Scientist: The target is a carrier domain-containing protein from Actinomycetes: MSHDFPAVEELNHLPEHERRELIEDLVVEEFKSALFMTDREEFALDVGFFDLGLTSLRLSEVKLSLERKLGREISTAALFGHPTAGQLIDHLCA

The starting nanobody, numbered sequentially along its chain, is: QVQLVESGGGLVQAGGSLRLSCAASGSTISNYRMGWYRQAPGKERELVAAISSSGRTTYYADSVKGRFTISRDNAKNTVYLQMNSLKPEDTAVYYCAARHRFGLTYYWGQGTQVTVSS

Co-folded model of the target and the binder:
Amino acid sequence: MSHDFPAVEELNHLPEHERRELIEDLVVEEFKSALFMTDREEFALDVGFFDLGLTSLRLSEVKLSLERKLGREISTAALFGHPTAGQLIDHLCA
Amino acid sequence: QVQLVESGGGLVQAGGSLRLSCAASGSTISNYRMGWYRQAPGKERELVAAISSSGRTTYYADSVKGRFTISRDNAKNTVYLQMNSLKPEDTAVYYCAARHRFGLTYYWGQGTQVTVSS
């Protein structure tokens, strides 16, 4: 059994609060990695992606990684309409 | 592979408090969602409280909100459940559970008995 992010079908069988926990952990981990943050650093859920110092290229890479793991598209419009990690997590859990 | 050992259970009068501990070994809990479940005789095991691997998010069953607090201490590889304002209906065997933050496999402790007398 791999510790990779679960398949979409398996994720949908979890209780809502567990699914939200997994999605939040994934999103935060992807953005922290793209920003070269350590595990111990607090990640701000309410600060815009570019205000955190993310480049357009890095944001595109995060988008593709999230899409692959979540098995769903994240449009550019959704990303710009939800320009913080907190807003993005809320959108992905809706 | 995570091994979990609960402690701190016992007999307590209604209105009293207990603090349960769950000591983990075999792996650090830093990447694990930790939870407390309970099972009363003849009933199904139910989730009582959970805390995310980061500690950022907690969950509580409605029946314990405001009375129970889950916490984690990754340096001690231990998870706690502070139980206040205990009621007879809290009587159960309490189990610690661990799940890797991205895994689906649960690891369980052997349980600790909590008995609340009126």
């Amino acid at each position: 059994m791999s510790h990779d992010f679960p398949a979409v079908e398996e994720l949908n069988h979890l209780p809502e609060h567990e699914r939200r926990e997994l999605i939040e952990d994934l999103v935060v981990e992807e953005f922290k990695s793209a920003l070269f943050m350590t595990d111990r650093e607090e990640f701000a859920l309410d600060v815009g992606f570019f205000d955190l110092g993310l480049t357009s290229l890095r944001l595109s890479e995060v988008k593709l990684s999230l899409e692959r793991k979540l098995g769903r598209e994240i449009s550019t419009a959704a990303l710009f309409g939800h320009p913080t990690a907190g807003q993005l997590i809320d959108h992905l859990c809706a | 592979q995570v091994q979990l050992v609960e402690s701190g259970g016992g007999l307590v009068q209604a209105g009293g408090s207990l603090r349960l501990s769950c000591a983990a070994s075999g792996s650090t809990i830093s990447n694990y969602r930790m939870g407390w479940y309970r099972q009363a005789p003849g009933k199904e095991r139910e989730l009582v409280a959970a805390i995310s691997s980061s500690g950022r998010t907690t969950y509580y069953a409605d029946s314990v909100k405001g009375r129970f607090t889950i916490s984690r201490d990754n340096a001690k590889n231990t998870v706690y459940l502070q139980m206040n304002s205990l009621k007879p209906e809290d009587t159960a065997v309490y189990y610690c559970a661990a799940r890797h933050r991205f895994g689906l496999t649960y690891y369980w402790g052997q349980g600790t008995q909590v008995t609340v007398s009126s």

Colleague: All structures and binding outcomes here come from computed models of the complex, not from measurement.

Scientist: How does S54Q+R99N+R101T fare?

Colleague: It ranks worse than the start. In the binder's CDR3, Arg99 and Arg101 form salt bridges with the target's Glu18 and Glu29, while Ser54 in CDR2 only grazes target Asp25. The variant has no reliable placement. Losing positive charge against an acidic surface is a plausible cause, though the changes aren't separated.

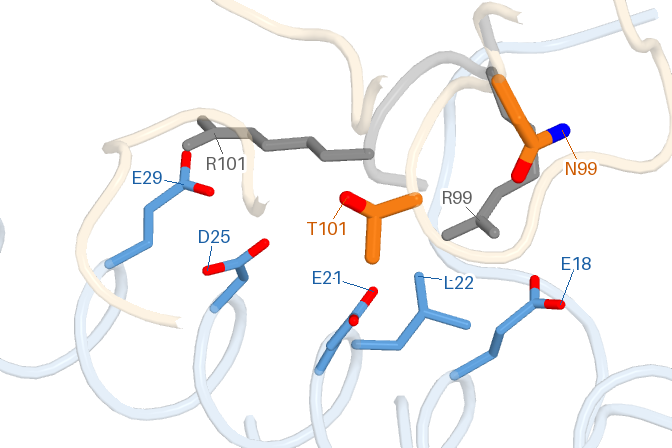
R101T and R99N laid onto the earlier pose near Glu18 and Glu29, with old side chains gray, new ones orange and target residues blue. In every panel, a dashed line is a polar contact in that particular model; the description keeps to bonds found in a majority of the models.

Scientist: What about R33Y in CDR1?

Colleague: That ranks worse, with the docking left uncertain. Arg33 hydrogen-bonds to the target's His17 and pairs with its Glu18 and Glu21. Tyrosine can donate a hydrogen bond, but probably cannot replace a positive charge shared between carboxylates.

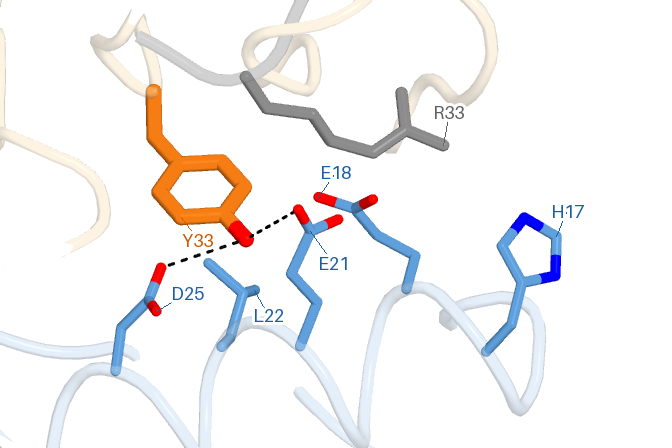
R33Y with target His17, Glu18 and Glu21.

Scientist: And R99F+Y106V?

Colleague: The ranking is worse, and no dependable pose emerges. Both CDR3 residues engage target Glu18, Arg99 through a salt bridge and Tyr106 through a hydrogen bond. Their nonpolar replacements can supply neither.

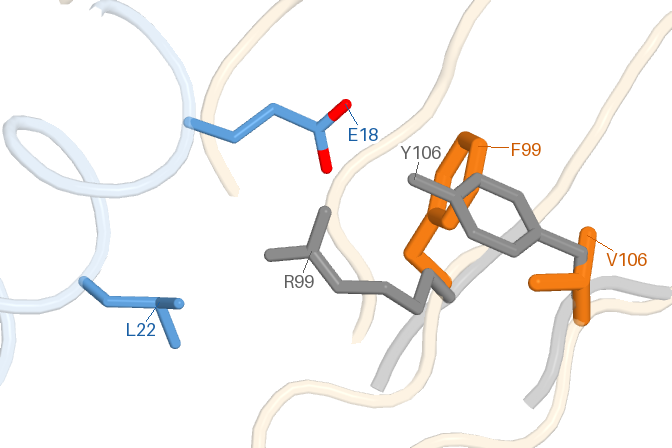
R99F and Y106V laid onto the earlier pose beside target Glu18 and Leu22.

Scientist: What does T57N+Y59L+F102T do?

Colleague: It ranks worse and cannot be placed with confidence. In CDR2, Thr57 is at the interface's edge and Tyr59 rests against target His17. Phe102 in CDR3 lies against the target's Phe5, Asp25, Leu26 and Glu29. A small threonine could hardly fill that partly hydrophobic patch, although the other changes may contribute.

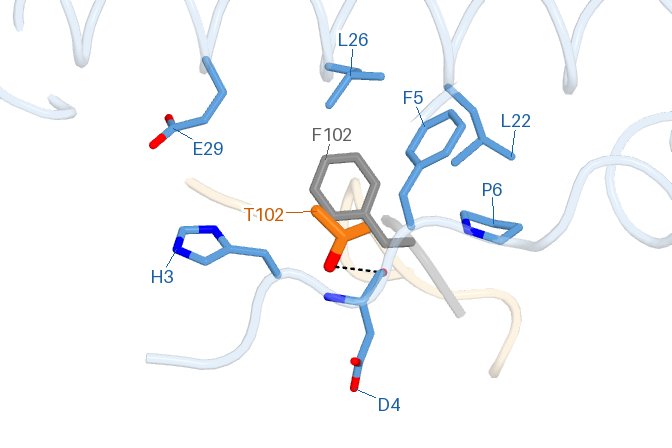
F102T near target Phe5, Leu26 and Glu29.

Scientist: How about R101Y alone?

Colleague: This variant ranks worse, without a trustworthy pose. A neutral ring cannot keep Arg101's salt bridge to target Glu29, which suggests that the charge matters here.

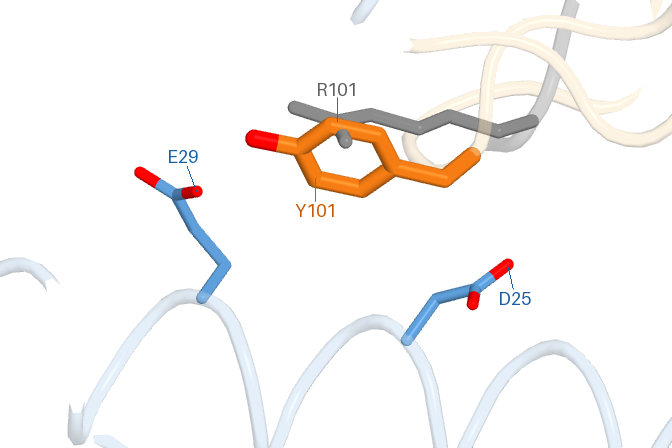
R101Y beside target Asp25 and Glu29.

Scientist: Where does T57N+L104P land?

Colleague: It ranks about the same, so the start remains the running best. Thr57 only brushes the target's Glu21 and Glu24, whereas Asn57 hydrogen-bonds to Glu24. In CDR3, Leu104 nestles against target Pro6, Glu10 and Leu14, but proline holds no lasting contact. The gain and loss may cancel, or both may be minor.

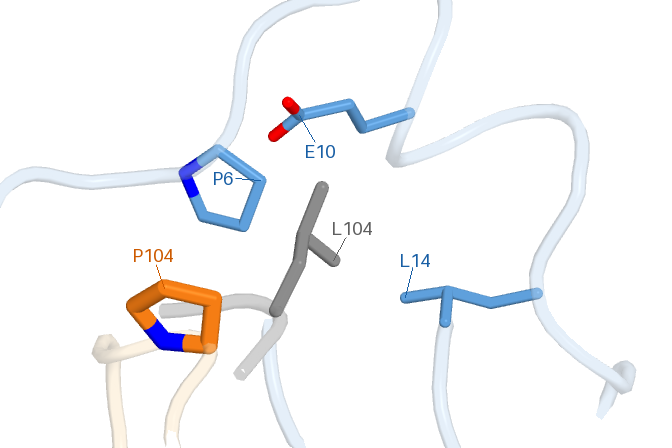
L104P with target Pro6, Glu10 and Leu14.

Scientist: And H100L+Y106L, both in CDR3?

Colleague: The pair ranks worse. His100 leans on target His3, and Tyr106 hydrogen-bonds to target Glu18. Leucine lacks the ring of the first and the hydroxyl of the second. With the new pose unresolved, I can't say which matters.

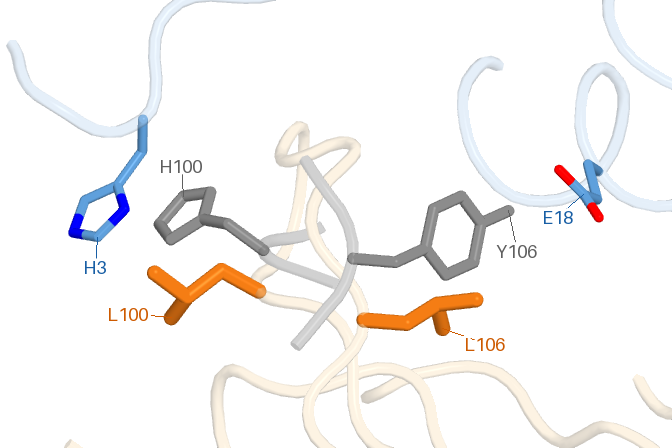
H100L and Y106L near target His3 and Glu18.

Scientist: What happens with H100R+R101P+L104P?

Colleague: It ranks worse and finds no convincing position. The residues that meet the target's His3, Glu29 and Leu14 are all replaced. Arginine at 100 doesn't make up for the other changes, perhaps because the prolines constrain CDR3 as well as removing the Glu29 salt bridge.

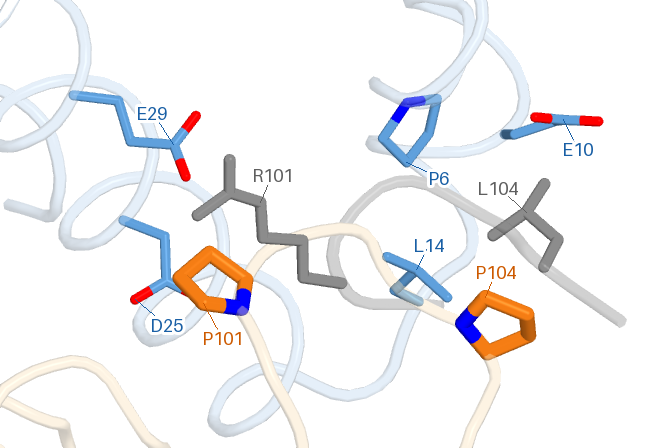
R101P and L104P near target Pro6, Leu14 and Glu29.

Scientist: How does S53I+Y59F in CDR2 compare?

Colleague: It ranks worse, and its placement is doubtful. Ser53 just reaches target Asp25, while Tyr59 lies against target His17. Both lose a hydroxyl, and a bulky, nonpolar isoleucine may sit poorly beside the aspartate.

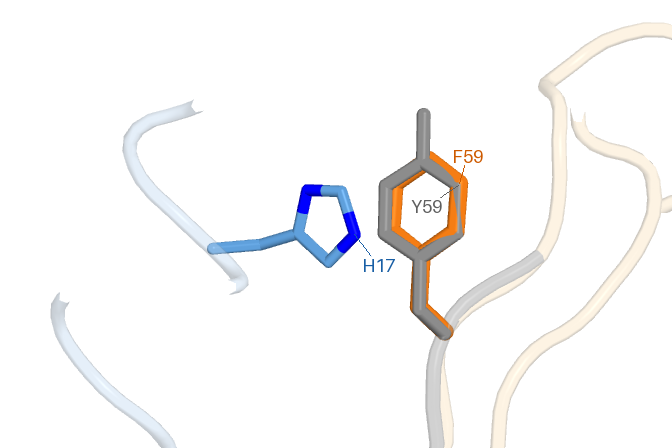
Y59F laid onto the earlier pose beside target His17.

Scientist: And Y59R?

Colleague: That ranks better and becomes the running best. Arg59 rests against target His17 as the tyrosine does, and the binder's Arg99 gains contact with target Leu14. Extra positive charge may suit this acidic target, but no new salt bridge appears, so the contacts explain little.

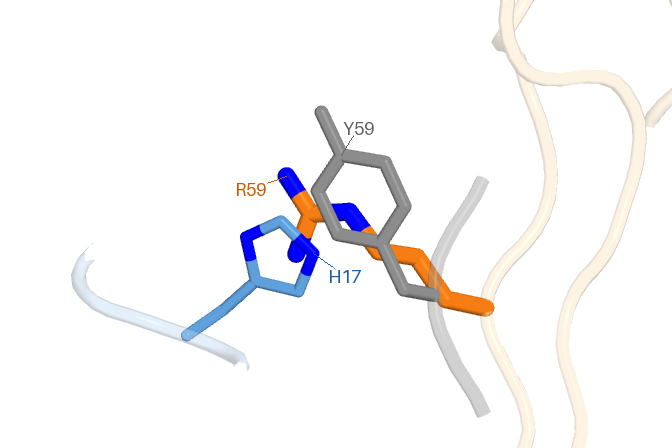
Y59R beside target His17.

Scientist: With Arg59 in place, what does H100L+F102L give?

Colleague: A worse ranking, with no secure pose. His100 touches target His3, and Phe102 covers the target's Phe5, Leu22, Asp25 and Leu26. Leucine stays hydrophobic but may fill that patch less well than a broad ring. Its effect isn't separable from the change at 100.

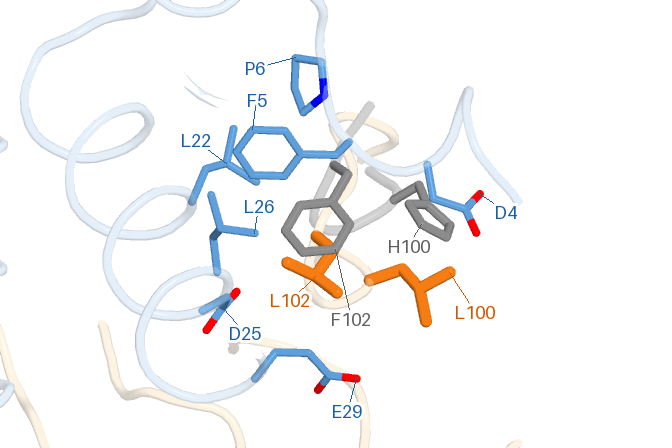
F102L and H100L near target Phe5, Leu22 and Leu26.

Scientist: What about R101L+Y106R?

Colleague: It ranks far worse, and the docking is unreliable. Arg101 lies along target Asp25 and pairs with target Glu29, while Tyr106 hydrogen-bonds to target Glu18. Net charge is unchanged, so the location of an arginine seems to matter.

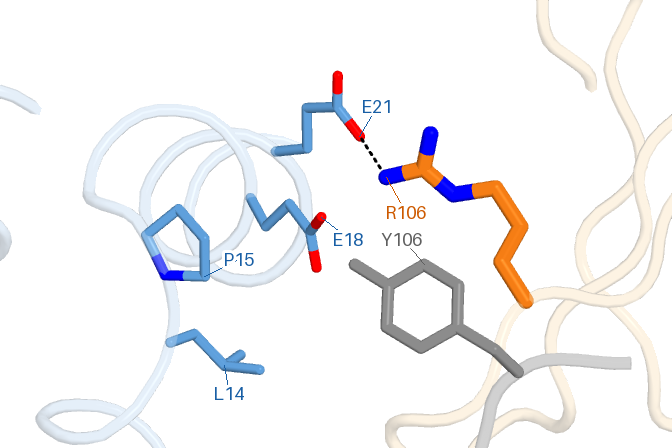
Y106R near target Leu14, Glu18 and Glu21.

Scientist: And S53Y+H100Y?

Colleague: Far worse is how that ranks, with no clear placement. In the running best, Ser53 hydrogen-bonds to target Asp25 and His100 contacts target His3. The larger tyrosines may crowd those sites, particularly in place of the small serine.

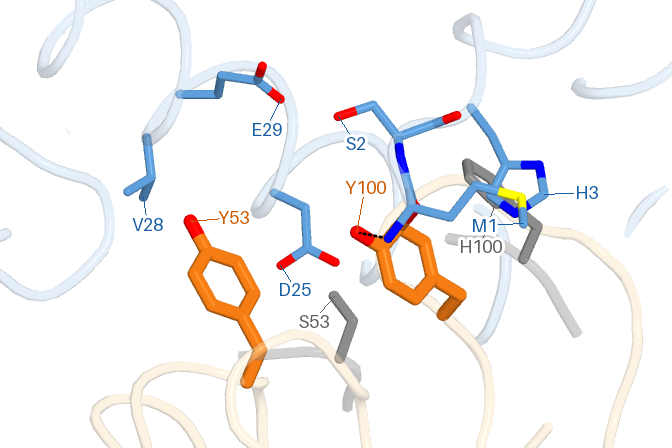
H100Y and S53Y near target His3, Asp25 and Glu29.

Scientist: How does T57Y+L104I do?

Colleague: It ranks better, and both changes join the running best. Where threonine hardly reaches the target, Tyr57 lies against Glu24 and hydrogen-bonds to it. Ile104 keeps leucine's contacts with target Pro6, Glu10 and Leu14. Tyrosine's longer reach is the visible gain, though neither change is tested alone.

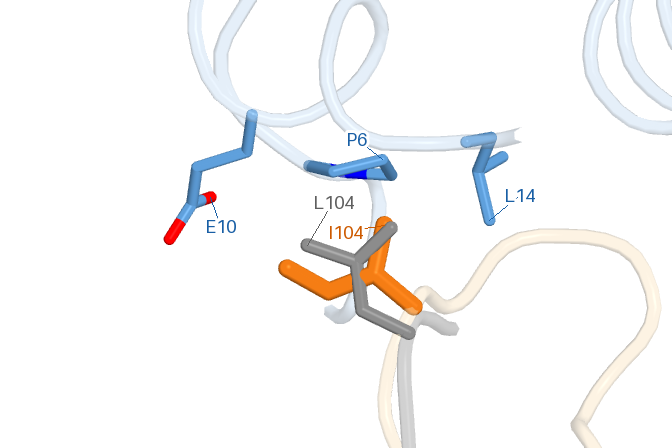
L104I with target Pro6, Glu10 and Leu14.

Scientist: What does Y106L do by itself?

Colleague: The variant ranks far worse and has no credible pose. Leucine cannot make Tyr106's hydrogen bond to target Glu18, which suggests that this bond helps hold the current arrangement.

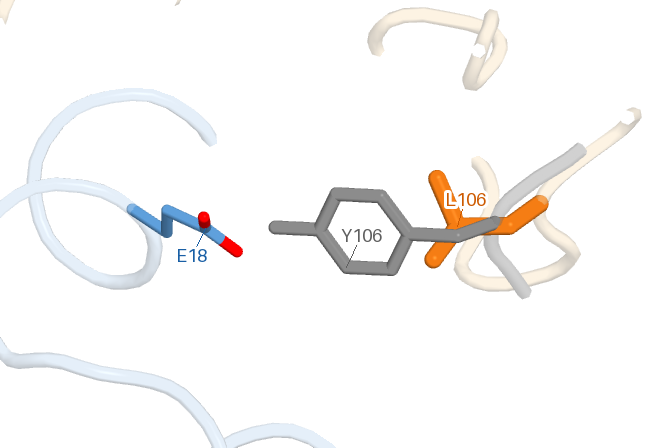
Y106L beside target Glu18.

Scientist: And H100E+G103S+Y106L?

Colleague: That ranks far better, and all three changes enter the running best. The binder shifts on the target. Leu106 now rests against target Glu18 without the hydrogen bond. The binder's Arg33 trades its salt bridges to Glu18 and Glu21 for ones to Glu24 and Asp25, while still lying against Glu21.

His100 has no lasting contact beforehand, and Glu100 only skims target Asp25. Gly103 brushes the target's Pro6, Leu14 and Leu22, and Ser103 just Leu22. Such light contacts don't explain the gain. Since Y106L alone ranks far worse, one or both companions must alter its effect, perhaps by reshaping CDR3.

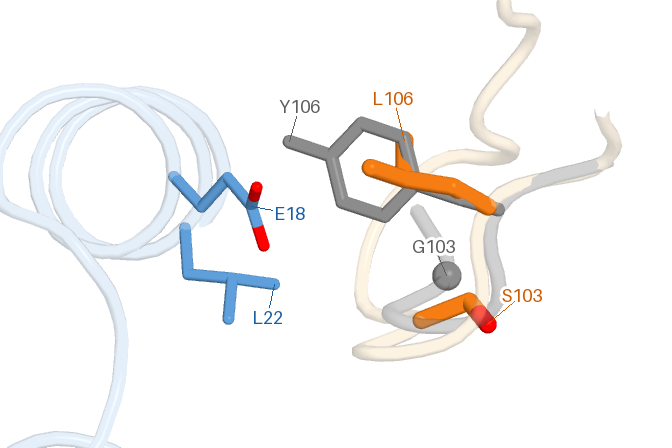
Y106L and G103S near target Glu18 and Leu22, with the old binder laid onto the new pose.

Scientist: From there, how does R56S fare?

Colleague: It ranks far worse. In CDR2, Arg56 lies against target Glu42 and forms a salt bridge with target Asp46. With serine the pose moves again, and Ser56 hydrogen-bonds to the target's Lys32 and, backbone to backbone, its Phe43. Binder Ser54 loses its bond to Glu42, and binder Tyr57 its bond to the Leu45 backbone. New bonds from Ser54 to target Asp39 and framework Tyr37 to target Glu21 apparently don't compensate. Arginine seems to anchor CDR2 on this acidic loop.

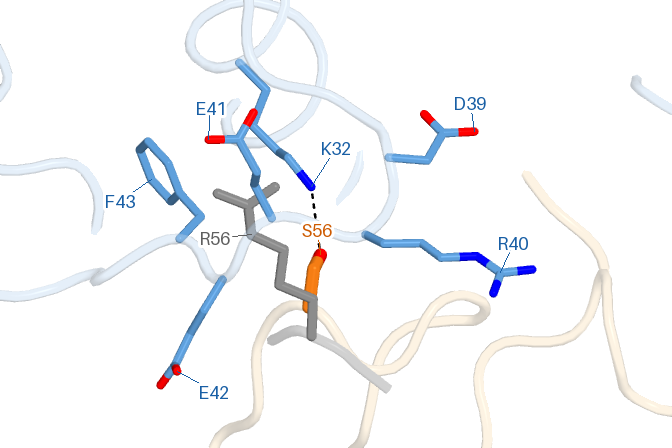
R56S near target Lys32, Glu42 and Phe43, with the old binder laid onto the new pose.

Scientist: What about R33V+R56L+F102D?

Colleague: It ranks far worse, with no pose to trust. Valine and leucine cannot keep the salt bridges from Arg33 to target Glu24 and Asp25, or from Arg56 to target Asp46. Aspartate replaces Phe102's ring, which meets the target's His3 and Phe5, and brings negative charge toward Asp25 and Glu29. Any of these could be costly.

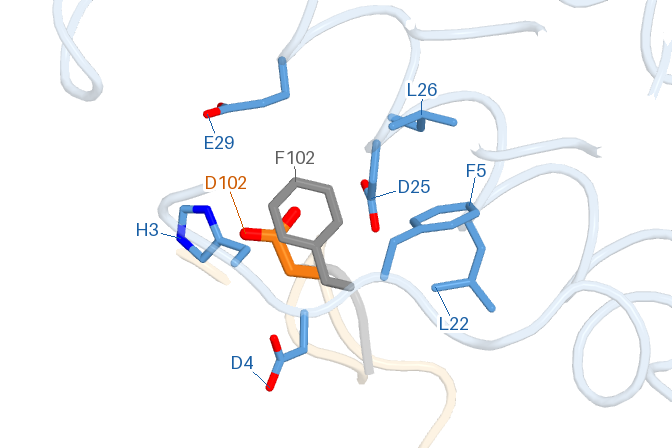
F102D laid onto the earlier pose near target Phe5, Asp25 and Glu29.

Scientist: And I104S+L106Y?

Colleague: This ranks far worse, and its position is uncertain. Ile104 contacts the target's Pro6 and Leu14, a hydrophobic spot that serine probably covers poorly. Tyrosine returns in place of Leu106 beside target Glu18, but may not suit the shifted pose. The two effects can't be told apart.

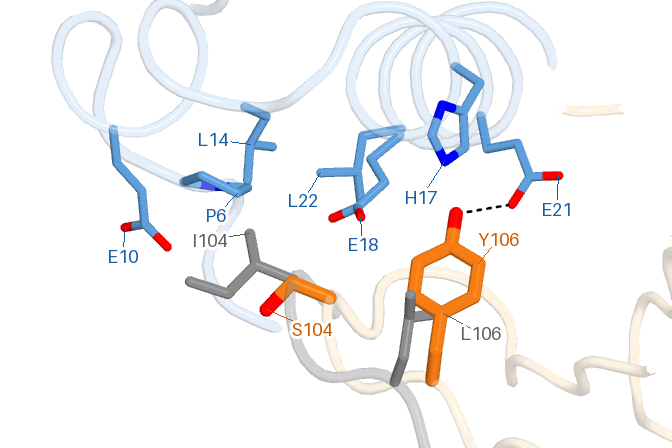
I104S and L106Y near target Pro6, Leu14 and Glu18.

Scientist: Which design is best overall?

Colleague: The one carrying T57Y+Y59R+H100E+G103S+L104I+Y106L. It ranks far better than the start, and its predicted interface is confident: QVQLVESGGGLVQAGGSLRLSCAASGSTISNYRMGWYRQAPGKERELVAAISSSGRYTRYADSVKGRFTISRDNAKNTVYLQMNSLKPEDTAVYYCAARERFSITLYWGQGTQVTVSS

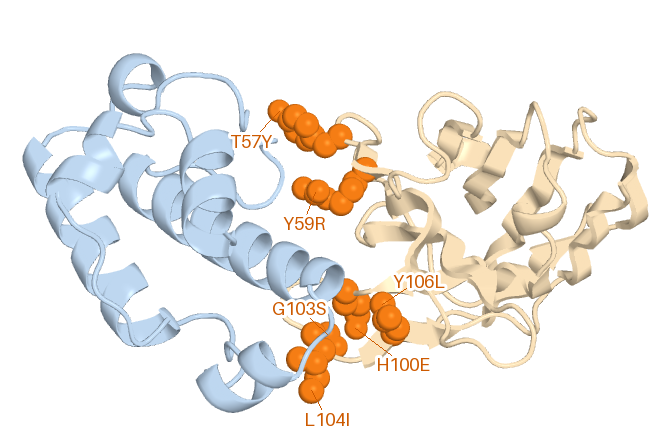
The final complex, with the target pale blue, the binder pale orange and side chains that differ from the start as orange spheres.

Scientist: So what does this target want from a binder?

Colleague: The predictions favor arginines placed against its acidic helix and loop. Binder Arg33 pairs with Glu24 and Asp25, Arg99 with Glu21 and Asp25, Arg101 with Glu29 and Asp39, and Arg56 with Asp46. Arg59 is also favored, though it ends up against the target's like-charged Arg20 and its benefit is unexplained.

Around those charges, the models favor an aromatic Phe102 by the target's His3 and Phe5, a branched hydrophobic residue at 104 by Pro6 and Leu14, and hydrogen-bond donors at 54 and 57 for Glu42 and the Leu45 backbone. Framework Leu47 adds contact with target His17.

Avoid neutralizing the salt-bridging arginines or shrinking Phe102, and be wary of bulk at 53, although the evidence at 53, 99 and 102 comes only from combined changes. Position 106 depends on its neighbors: tyrosine is favored in the earlier pose, and leucine only in the design that also has Glu100 and Ser103.